Changing a nanobody against a YgjP-like metallopeptidase domain

The starting design was a nanobody modelled with all three binding loops, CDR1 to CDR3, against a YgjP-like metallopeptidase domain-containing protein.

Target: MKKSATPDWEPLEETVPFDLFKAEVQAWAQRLEVTPHEIHLRPMKRKWASCSSRGRLTFDTELLRQPAEFRREVIVHELLHLKVPNHGPLFKALLRAYLASDS

Starting design: QVQLVESGGGLVQAGGSLRLSCAASRSMLLLLRVGWYRQAPGKQRELVADITKKGITNYADSVKGRFTIARDNAKNTAYLQMNSLKPEDTAVYYCNAEDYLEGGKQLWGQGTQVTVSS

This is the structural model for those sequences.
């Protein structure tokens, strides 16, 4: 079997609409008990996302074309900066816990 | 954290070709930049080539036109195609990357030896 599960037609490229993405971010924000001040979508050259000290979240537009599991990792990672500003042991433990519970 | 494992090194005659691979233990999407450095005996480690998540490539002048870097996110692997190899390309080649989830921390593979005989 050379290919499996691939249809004979060309699949449409999967890009999540911004409104649906924003709803996903807000749903995770509620689960993490944080409130982002702003959610922006911009082309970004070096990062997938950023979080300002005032709680502005910016996400790379290309994230909308990535697999849902990857998008979830980025969203949770950036939202956690609203609770824990650095990548210390606490940050890593919480990230792992939230991502595991969603599976 | 993401681990990087190089392969594809070896002995080749001048003018020959090799393709190095760098396999990531997790999704390549987590790597903001992935690339190759090399270190010859008695010399400092130097950048050979890198490629960003947007596919923007950068090459050392000494390898331009001979080496090509690519990343394949679906296979979680980066490649360095090395053509027209010269004895001065002899070095240990290291895969290097910036890990998004670790705040851009640099990751290094263990290295693979490339030896070009004259």
């Amino acid at each position: 079997m050379k290919k499996s599960a691939t249809p004979d037609w060309e699949p449409l490229e999967e890009t999540v609409p911004f409104d649906l993405f924003k709803a996903e971010v807000q749903a995770w924000a509620q689960r993490l008990e944080v409130t982002p001040h702003e959610i922006h979508l911009r082309p970004m050259k070096r990062k997938w996302a950023s979080c300002s000290s005032r709680g502005r979240l910016t996400f790379d537009t290309e994230l909308l074309r990535q697999p849902a599991e990857f998008r979830r990792e980025v969203i949770v990672h950036e939202l956690l900066h609203l609770k824990v500003p650095n990548h210390g042991p606490l940050f890593k433990a919480l990230l792992r816990a939230y991502l595991a519970s969603d599976s | 954290q993401v681990q990087l494992v190089e392969s594809g090194g070896g002995l080749v005659q001048a003018g020959g070709s090799l393709r190095l691979s760098c396999a990531a233990s997790r999704s390549m999407l987590l790597l903001l930049r992935v690339g190759w450095y090399r270190q010859a005996p008695g010399k400092q480690r130097e950048l050979v080539a890198d490629i960003t998540k947007k596919g923007i490539t950068n090459y050392a002048d000494s390898v331009k036109g001979r080496f090509t870097i690519a990343r394949d996110n679906a296979k979680n692997t980066a490649y360095l195609q090395m053509n027209s190899l010269k004895p001065e390309d002899t070095a240990v080649y290291y895969c290097n990357a910036e890990d998004y989830l670790e705040g851009g921390k640099q990751l290094w593979g263990q290295g693979t030896q490339v030896t070009v005989s004259s």

Numbering runs sequentially along each chain, not by an antibody scheme. Every structure and outcome here came from computation, not from a laboratory measurement.

The binder's CDR1 laid leucines against target Lys47, Trp48 and Phe70, while its CDR2 paired Lys53 and Lys54 with target Asp60. In CDR3, Tyr100 lay between target Trp48 and the helix bearing Val74, His77 and Glu78.

Round 1 changed binder Arg26 to Gln, Leu101 to Ile and Gly103 to Val, which together weakened predicted binding. Arg26 had formed a salt bridge with target Glu73, Leu101 had rested on target His77, and Gly103 had grazed target His87. The variant could not be placed reliably. Losing the charge pair may have hurt, but no change was isolated.

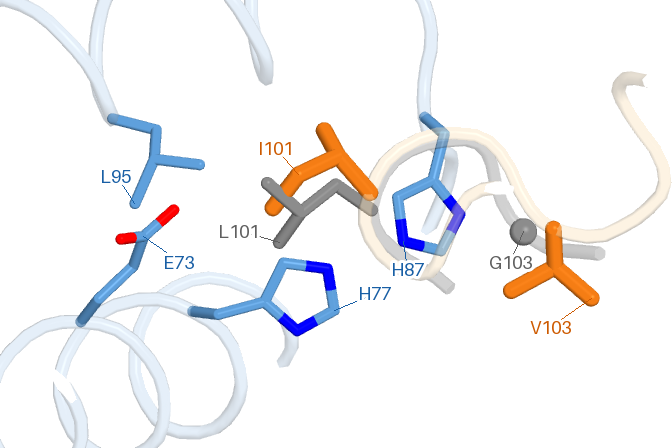
Binder Leu101 to Ile and Gly103 to Val, with old side chains gray, new ones orange, and target residues including Glu73, His77 and His87 blue. Dashes in these pictures mark polar contacts in a single prediction; a bond that most other predictions lack is treated as absent in the text.

Round 2 changed binder Tyr100 to Ile, and predicted affinity fell sharply. The tyrosine had packed against target Trp48, Val74 and His77 and hydrogen-bonded to His77 and Glu78. No dependable pose emerged, but a short, branched side chain probably could not span the space the ring had filled.

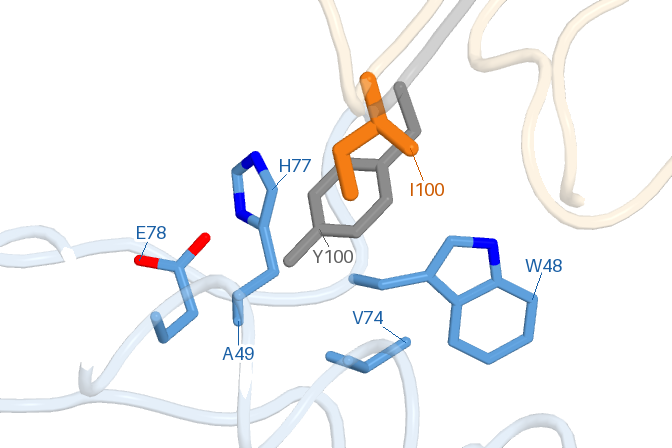
Binder Tyr100 to Ile, with target Trp48, Val74, His77 and Glu78.

Round 3 changed Leu29 to Asp and Leu32 to Phe in CDR1. For predicted binding, this was a large step backward. Leu29 had touched target Trp48, Gln66 and Phe70, with a backbone hydrogen bond to Trp48, and Leu32 had leaned on target Lys47. The new contacts were uncertain, though burying a charge among aromatic rings is usually costly.

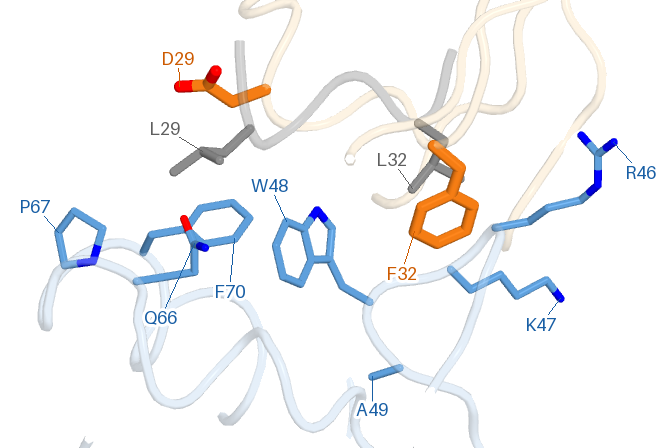
Binder Leu29 to Asp and Leu32 to Phe, with target Lys47, Trp48 and Phe70.

Round 4 tried binder Leu32 to Phe alone, and the variant was predicted to lose affinity. Its placement was unclear, but the rigid ring may have fitted less well than leucine against target Lys47. The loss was smaller than in round 3, suggesting that Asp29 had added harm there.

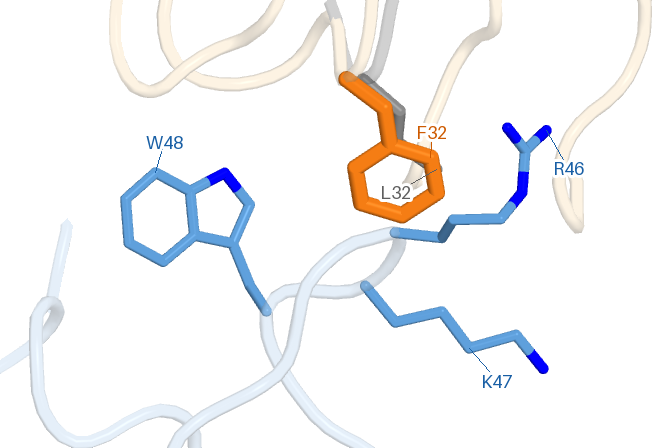
Binder Leu32 to Phe, with target Arg46, Lys47 and Trp48.

Round 5 changed Tyr100 to Thr and Leu101 to Ser in CDR3, which greatly weakened the modelled interaction. Both original residues had lain against target His77. The model settled on no trustworthy arrangement, but small polar side chains would presumably leave much of that helix face uncovered.

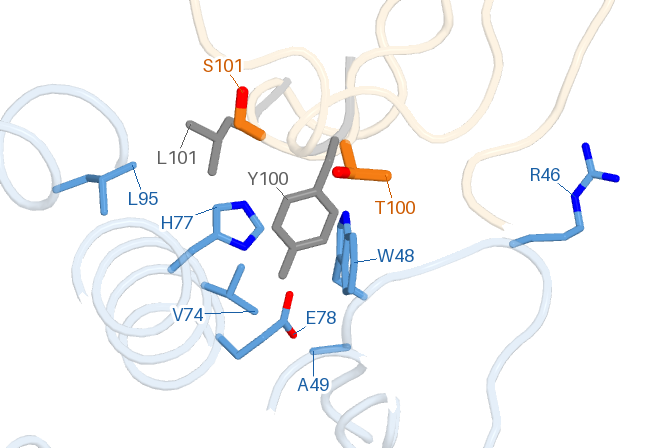
Binder Tyr100 to Thr and Leu101 to Ser, laid onto the earlier pose, with target Trp48, Val74 and His77.

Round 6 changed binder Leu29 to Ile, Leu32 to Phe and Gly103 to Pro, and computed affinity dropped steeply, further than with Phe32 alone. With no reliable pose, the reasons are conjecture. Isoleucine branches closer to the backbone and might have fitted target Trp48 and Phe70 poorly, or proline might have distorted CDR3 near target His87.

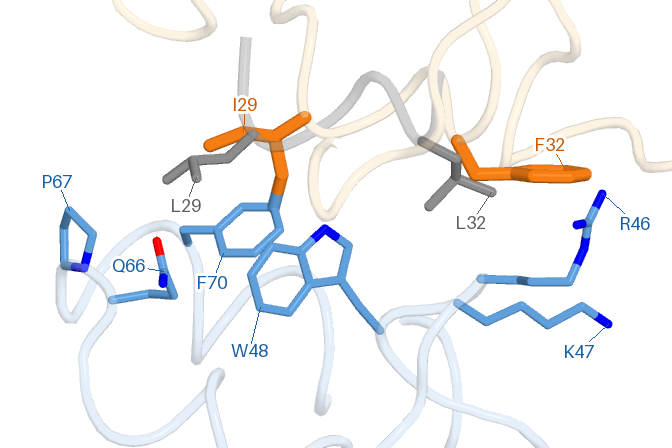
Binder Leu29 to Ile and Leu32 to Phe, with target Lys47, Trp48 and Phe70.

Round 7 changed binder Leu29 to Trp, a step backward in predicted binding. Where the new ring would sit remained unresolved. Since tryptophan is also hydrophobic, the space by target Trp48, Gln66 and Phe70 seemed to select for size and shape as well.

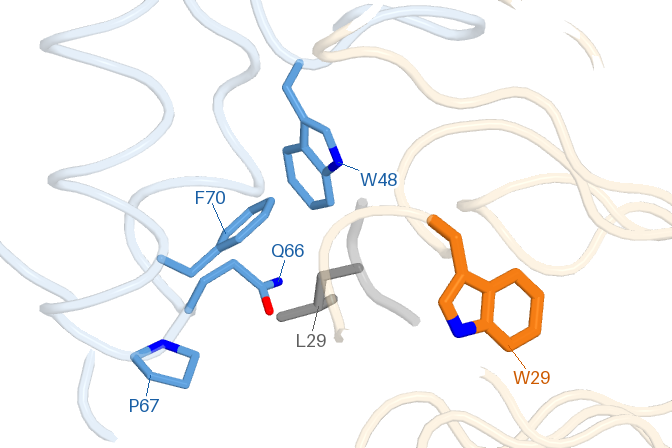
Binder Leu29 to Trp, laid onto the earlier pose, with target Trp48, Gln66, Pro67 and Phe70.

Round 8 changed binder Leu30 to Asp and Gly103 to Gln, giving a variant expected to lose affinity. Leu30 had covered target Phe70, and Gly103 had only brushed target His87. A carboxylate is a poor partner for a phenyl ring, but the paired changes and an uncertain pose left the cause open.

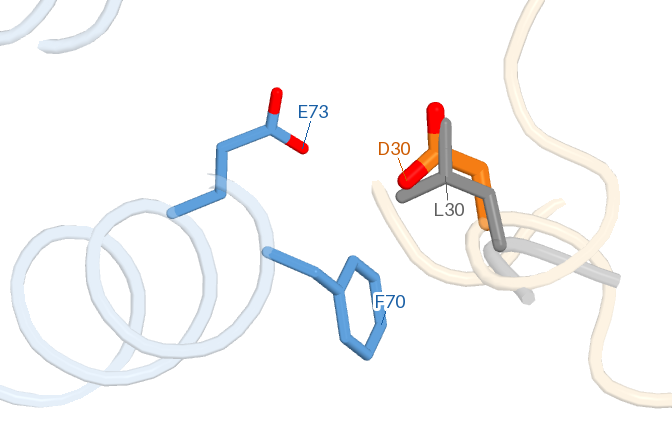
Binder Leu30 to Asp, with target Phe70 and Glu73.

Round 9 changed binder Gly103 to Asp, which strengthened the predicted interaction over the starting design. Asp103 packed against target His87, in a loop that glycine had hardly reached, and binder Leu101 gained a backbone hydrogen bond to the same histidine. These gains apparently outweighed the lost packing of binder Leu29 on target Gln66 and binder Lys54 on target Lys45. This became the best design so far.

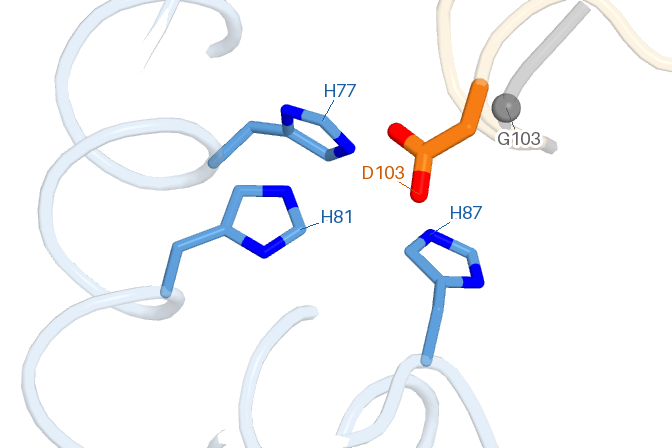
Binder Gly103 to Asp, with target His77, His81 and His87.

Round 10 changed binder Leu30 to Phe, Leu32 to Asn and Asp103 back to Gly, and predicted affinity went down. Phe30 reached target Glu73 as well as Phe70. However, Leu32 had by now touched target Arg46 and Lys47, whereas Asn32 kept only Arg46, and Gly103 nearly let go of target His87. Undoing round 9 probably explained at least part of the loss.

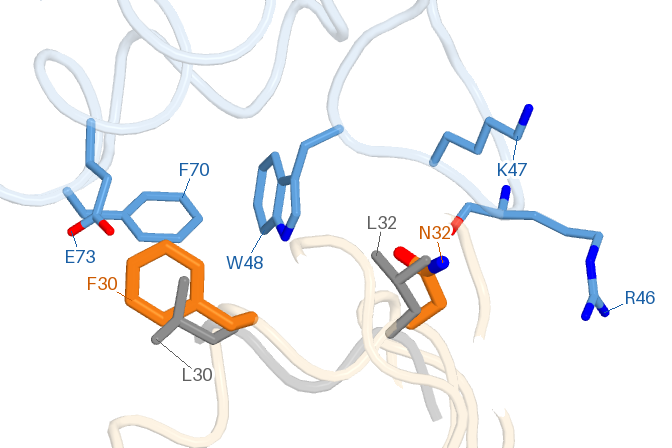
Binder Leu32 to Asn and Leu30 to Phe, with target Arg46, Lys47, Phe70 and Glu73.

Round 11 changed Glu98 to Trp, Leu101 to Lys and Glu102 to Leu in CDR3. In modelled binding, it fell far behind the best design so far. Glu98 and Glu102 had formed salt bridges with target Arg46 and Lys92, respectively, and Leu101 had packed against target His77. No credible pose was found, but uncharged replacements could not have kept those bridges.

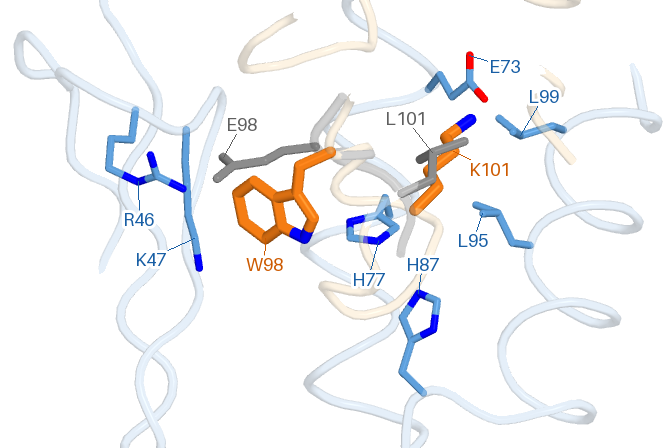
Binder Leu101 to Lys and Glu98 to Trp, laid onto the earlier pose, with target Arg46, His77 and His87.

Round 12 changed binder Leu101 to Lys and Asp103 to Glu, and the variant was predicted to lose much of its affinity. Leu101 had made backbone hydrogen bonds to target His77 and His87, with Asp103 resting on the latter. The new geometry was undetermined. Lys101 featured in both this loss and the previous one, suggesting that a positive charge suited the site poorly, though it was never tried alone.

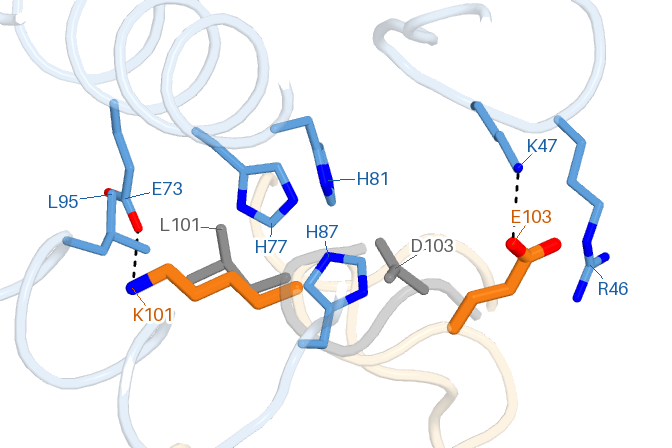
Binder Leu101 to Lys and Asp103 to Glu, with target His77, His81 and His87.

Round 13 changed binder Leu29 to Phe, Glu98 to Pro and Leu101 to Ile, which severely weakened predicted binding. The original residues had met target Phe70, Arg46 and His77, respectively. The variant had no convincing placement, and extra bulk, a lost salt bridge or a reshaped CDR3 could each have contributed.

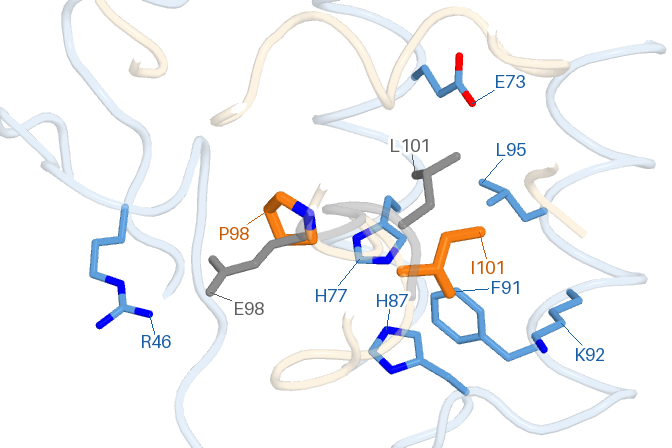
Binder Leu101 to Ile and Glu98 to Pro, with target Arg46, His77 and His87.

Round 14 changed binder Asn58 to Thr and Tyr100 to Phe, and computed affinity stayed about level. Position 58, in CDR2, made no lasting target contact either way. Phe100 lost the hydrogen bond to target Glu78 but still packed against Trp48, Val74 and His77. Set beside round 2, this suggested that the ring mattered more than its hydroxyl. Neither change was kept.

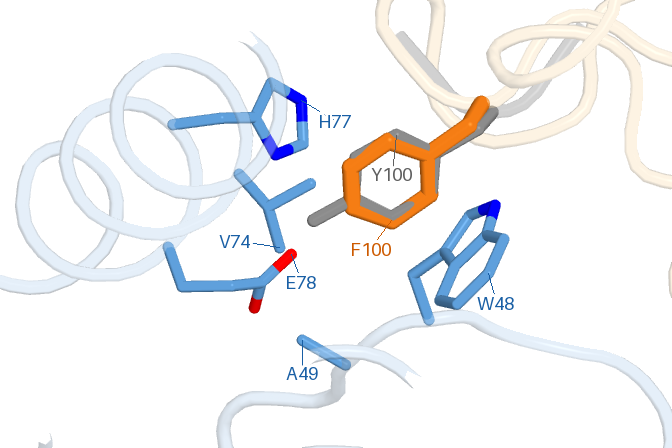
Binder Tyr100 to Phe, with target Trp48, Val74, His77 and Glu78.

Round 15 changed binder Val34 to Ile, Lys53 to Arg and Tyr100 to Phe. In predicted binding, this improved on the best design so far. Arg53 kept the salt bridge to target Asp60 and the packing on Trp48, and traded packing on Lys47 for hydrogen bonds to the backbone of target Met44, Arg46 and Lys47. Binder Lys54 also bonded to the target Met44 backbone, Phe100 added target Ala49, and position 34 still had no steady contact. Arginine's broad guanidinium group suits a loop's exposed carbonyls, a plausible contribution that was not isolated. All three changes were carried forward.

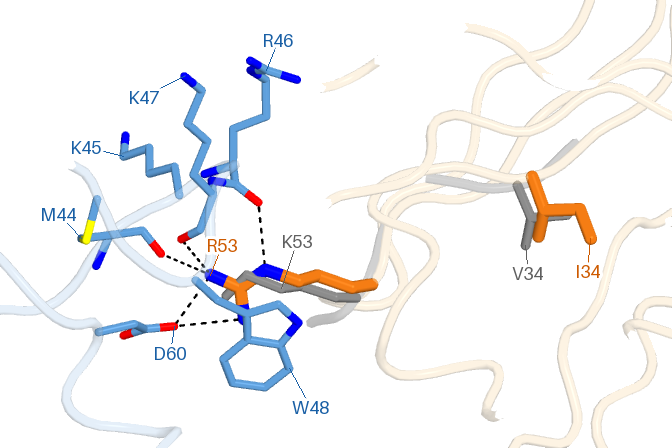
Binder Lys53 to Arg and Val34 to Ile, with target Met44 through Trp48 and Asp60.

Round 16 changed binder Leu30 to Trp, and the variant was expected to keep about the same affinity. Tryptophan spread from target Phe70 onto Glu73 and Val74 and hydrogen-bonded to Glu73, while binder Leu29 gained target Pro67 and binder Phe100 gained target Lys47. In exchange, target Glu73 lost its salt bridge with binder Arg26 and its contact with binder Leu101, and Phe100 left target Val74. The effects seemed to cancel, and the change was set aside.

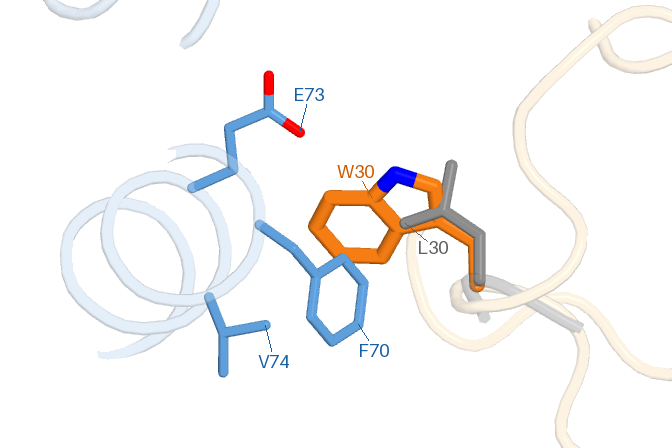
Binder Leu30 to Trp, with target Phe70, Glu73 and Val74.

Round 17 changed binder Leu30 to Gly, Phe100 to Tyr and Glu102 to Lys, which left the predicted interaction much as it was. Gly30 only skimmed target Trp48 and Phe70, and Lys102 gave up the salt bridge to target Lys92. Tyr100 regained the hydrogen bond to target Glu78 and exchanged packing on His77 for Lys47, while binder Leu29 picked up target Pro67. Either these gains compensated or the lost contacts mattered little. The variant was not kept.

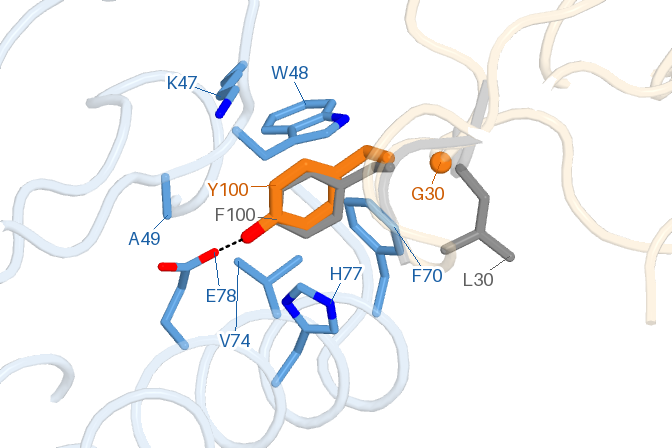
Binder Phe100 to Tyr and Leu30 to Gly, with target Trp48, Phe70 and Glu78.

Round 18 changed binder Leu30 to Trp and Lys105 to Glu, and predicted affinity rose. The contacts gained and lost matched round 16, with Trp30 across target Phe70, Glu73 and Val74. Since Trp30 alone had been neutral, Glu105 in CDR3 appeared to make the difference, at least alongside it. Neither residue at 105 steadily touched the target, so the contacts did not explain the gain. Both changes were kept.

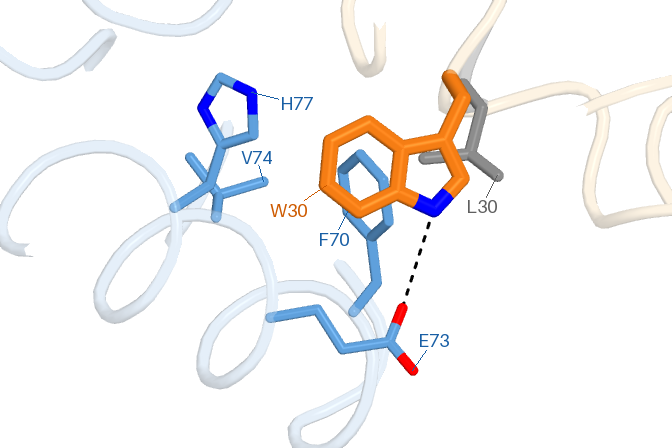
Binder Leu30 to Trp, with target Phe70, Glu73, Val74 and His77.

The round 18 design was the best overall, with predicted binding far better than the start and a confidently modelled interface. It carried Trp30, Ile34, Arg53, Phe100, Asp103 and Glu105.

Final design: QVQLVESGGGLVQAGGSLRLSCAASRSMLWLLRIGWYRQAPGKQRELVADITRKGITNYADSVKGRFTIARDNAKNTAYLQMNSLKPEDTAVYYCNAEDFLEDGEQLWGQGTQVTVSS

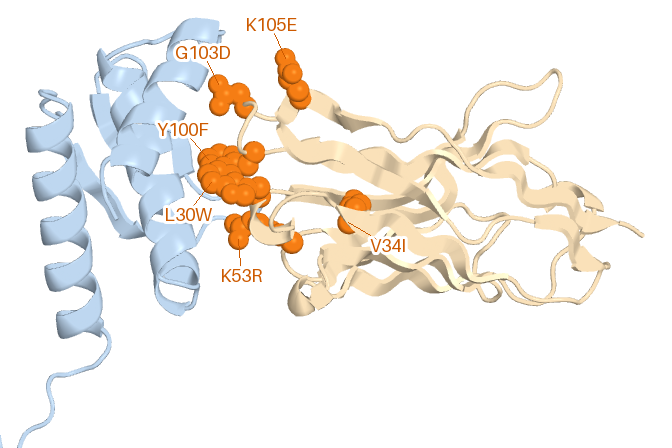
The final complex, with the target pale blue, the binder pale orange and side chains that differ from the start as orange spheres.

Against this target, the predictions favored an aromatic ring at binder position 100, either Phe or Tyr, beside target Trp48. They favored leucine at 29 against target Phe70, at 32 against target Arg46 and Lys47, and probably at 101 by target His77. Aspartate at 103 was the one change that helped on its own, and it ended up packed on target His87 and hydrogen-bonded to His81. The best design also matched charges, with binder Arg53 and Lys54 facing target Asp60 and binder Glu98 and Glu102 facing target Arg46 and Lys92, although position 102, like 30, seemed more forgiving. Trp30 was favored in company with Glu105.

The predictions argued against Ile at binder position 100, Trp at 29 and Phe at 32. Less certainly, because the changes came in combinations, they also argued against aspartate at 29 or 30, lysine at 101, small polar residues at 100 and 101, and giving up Glu98.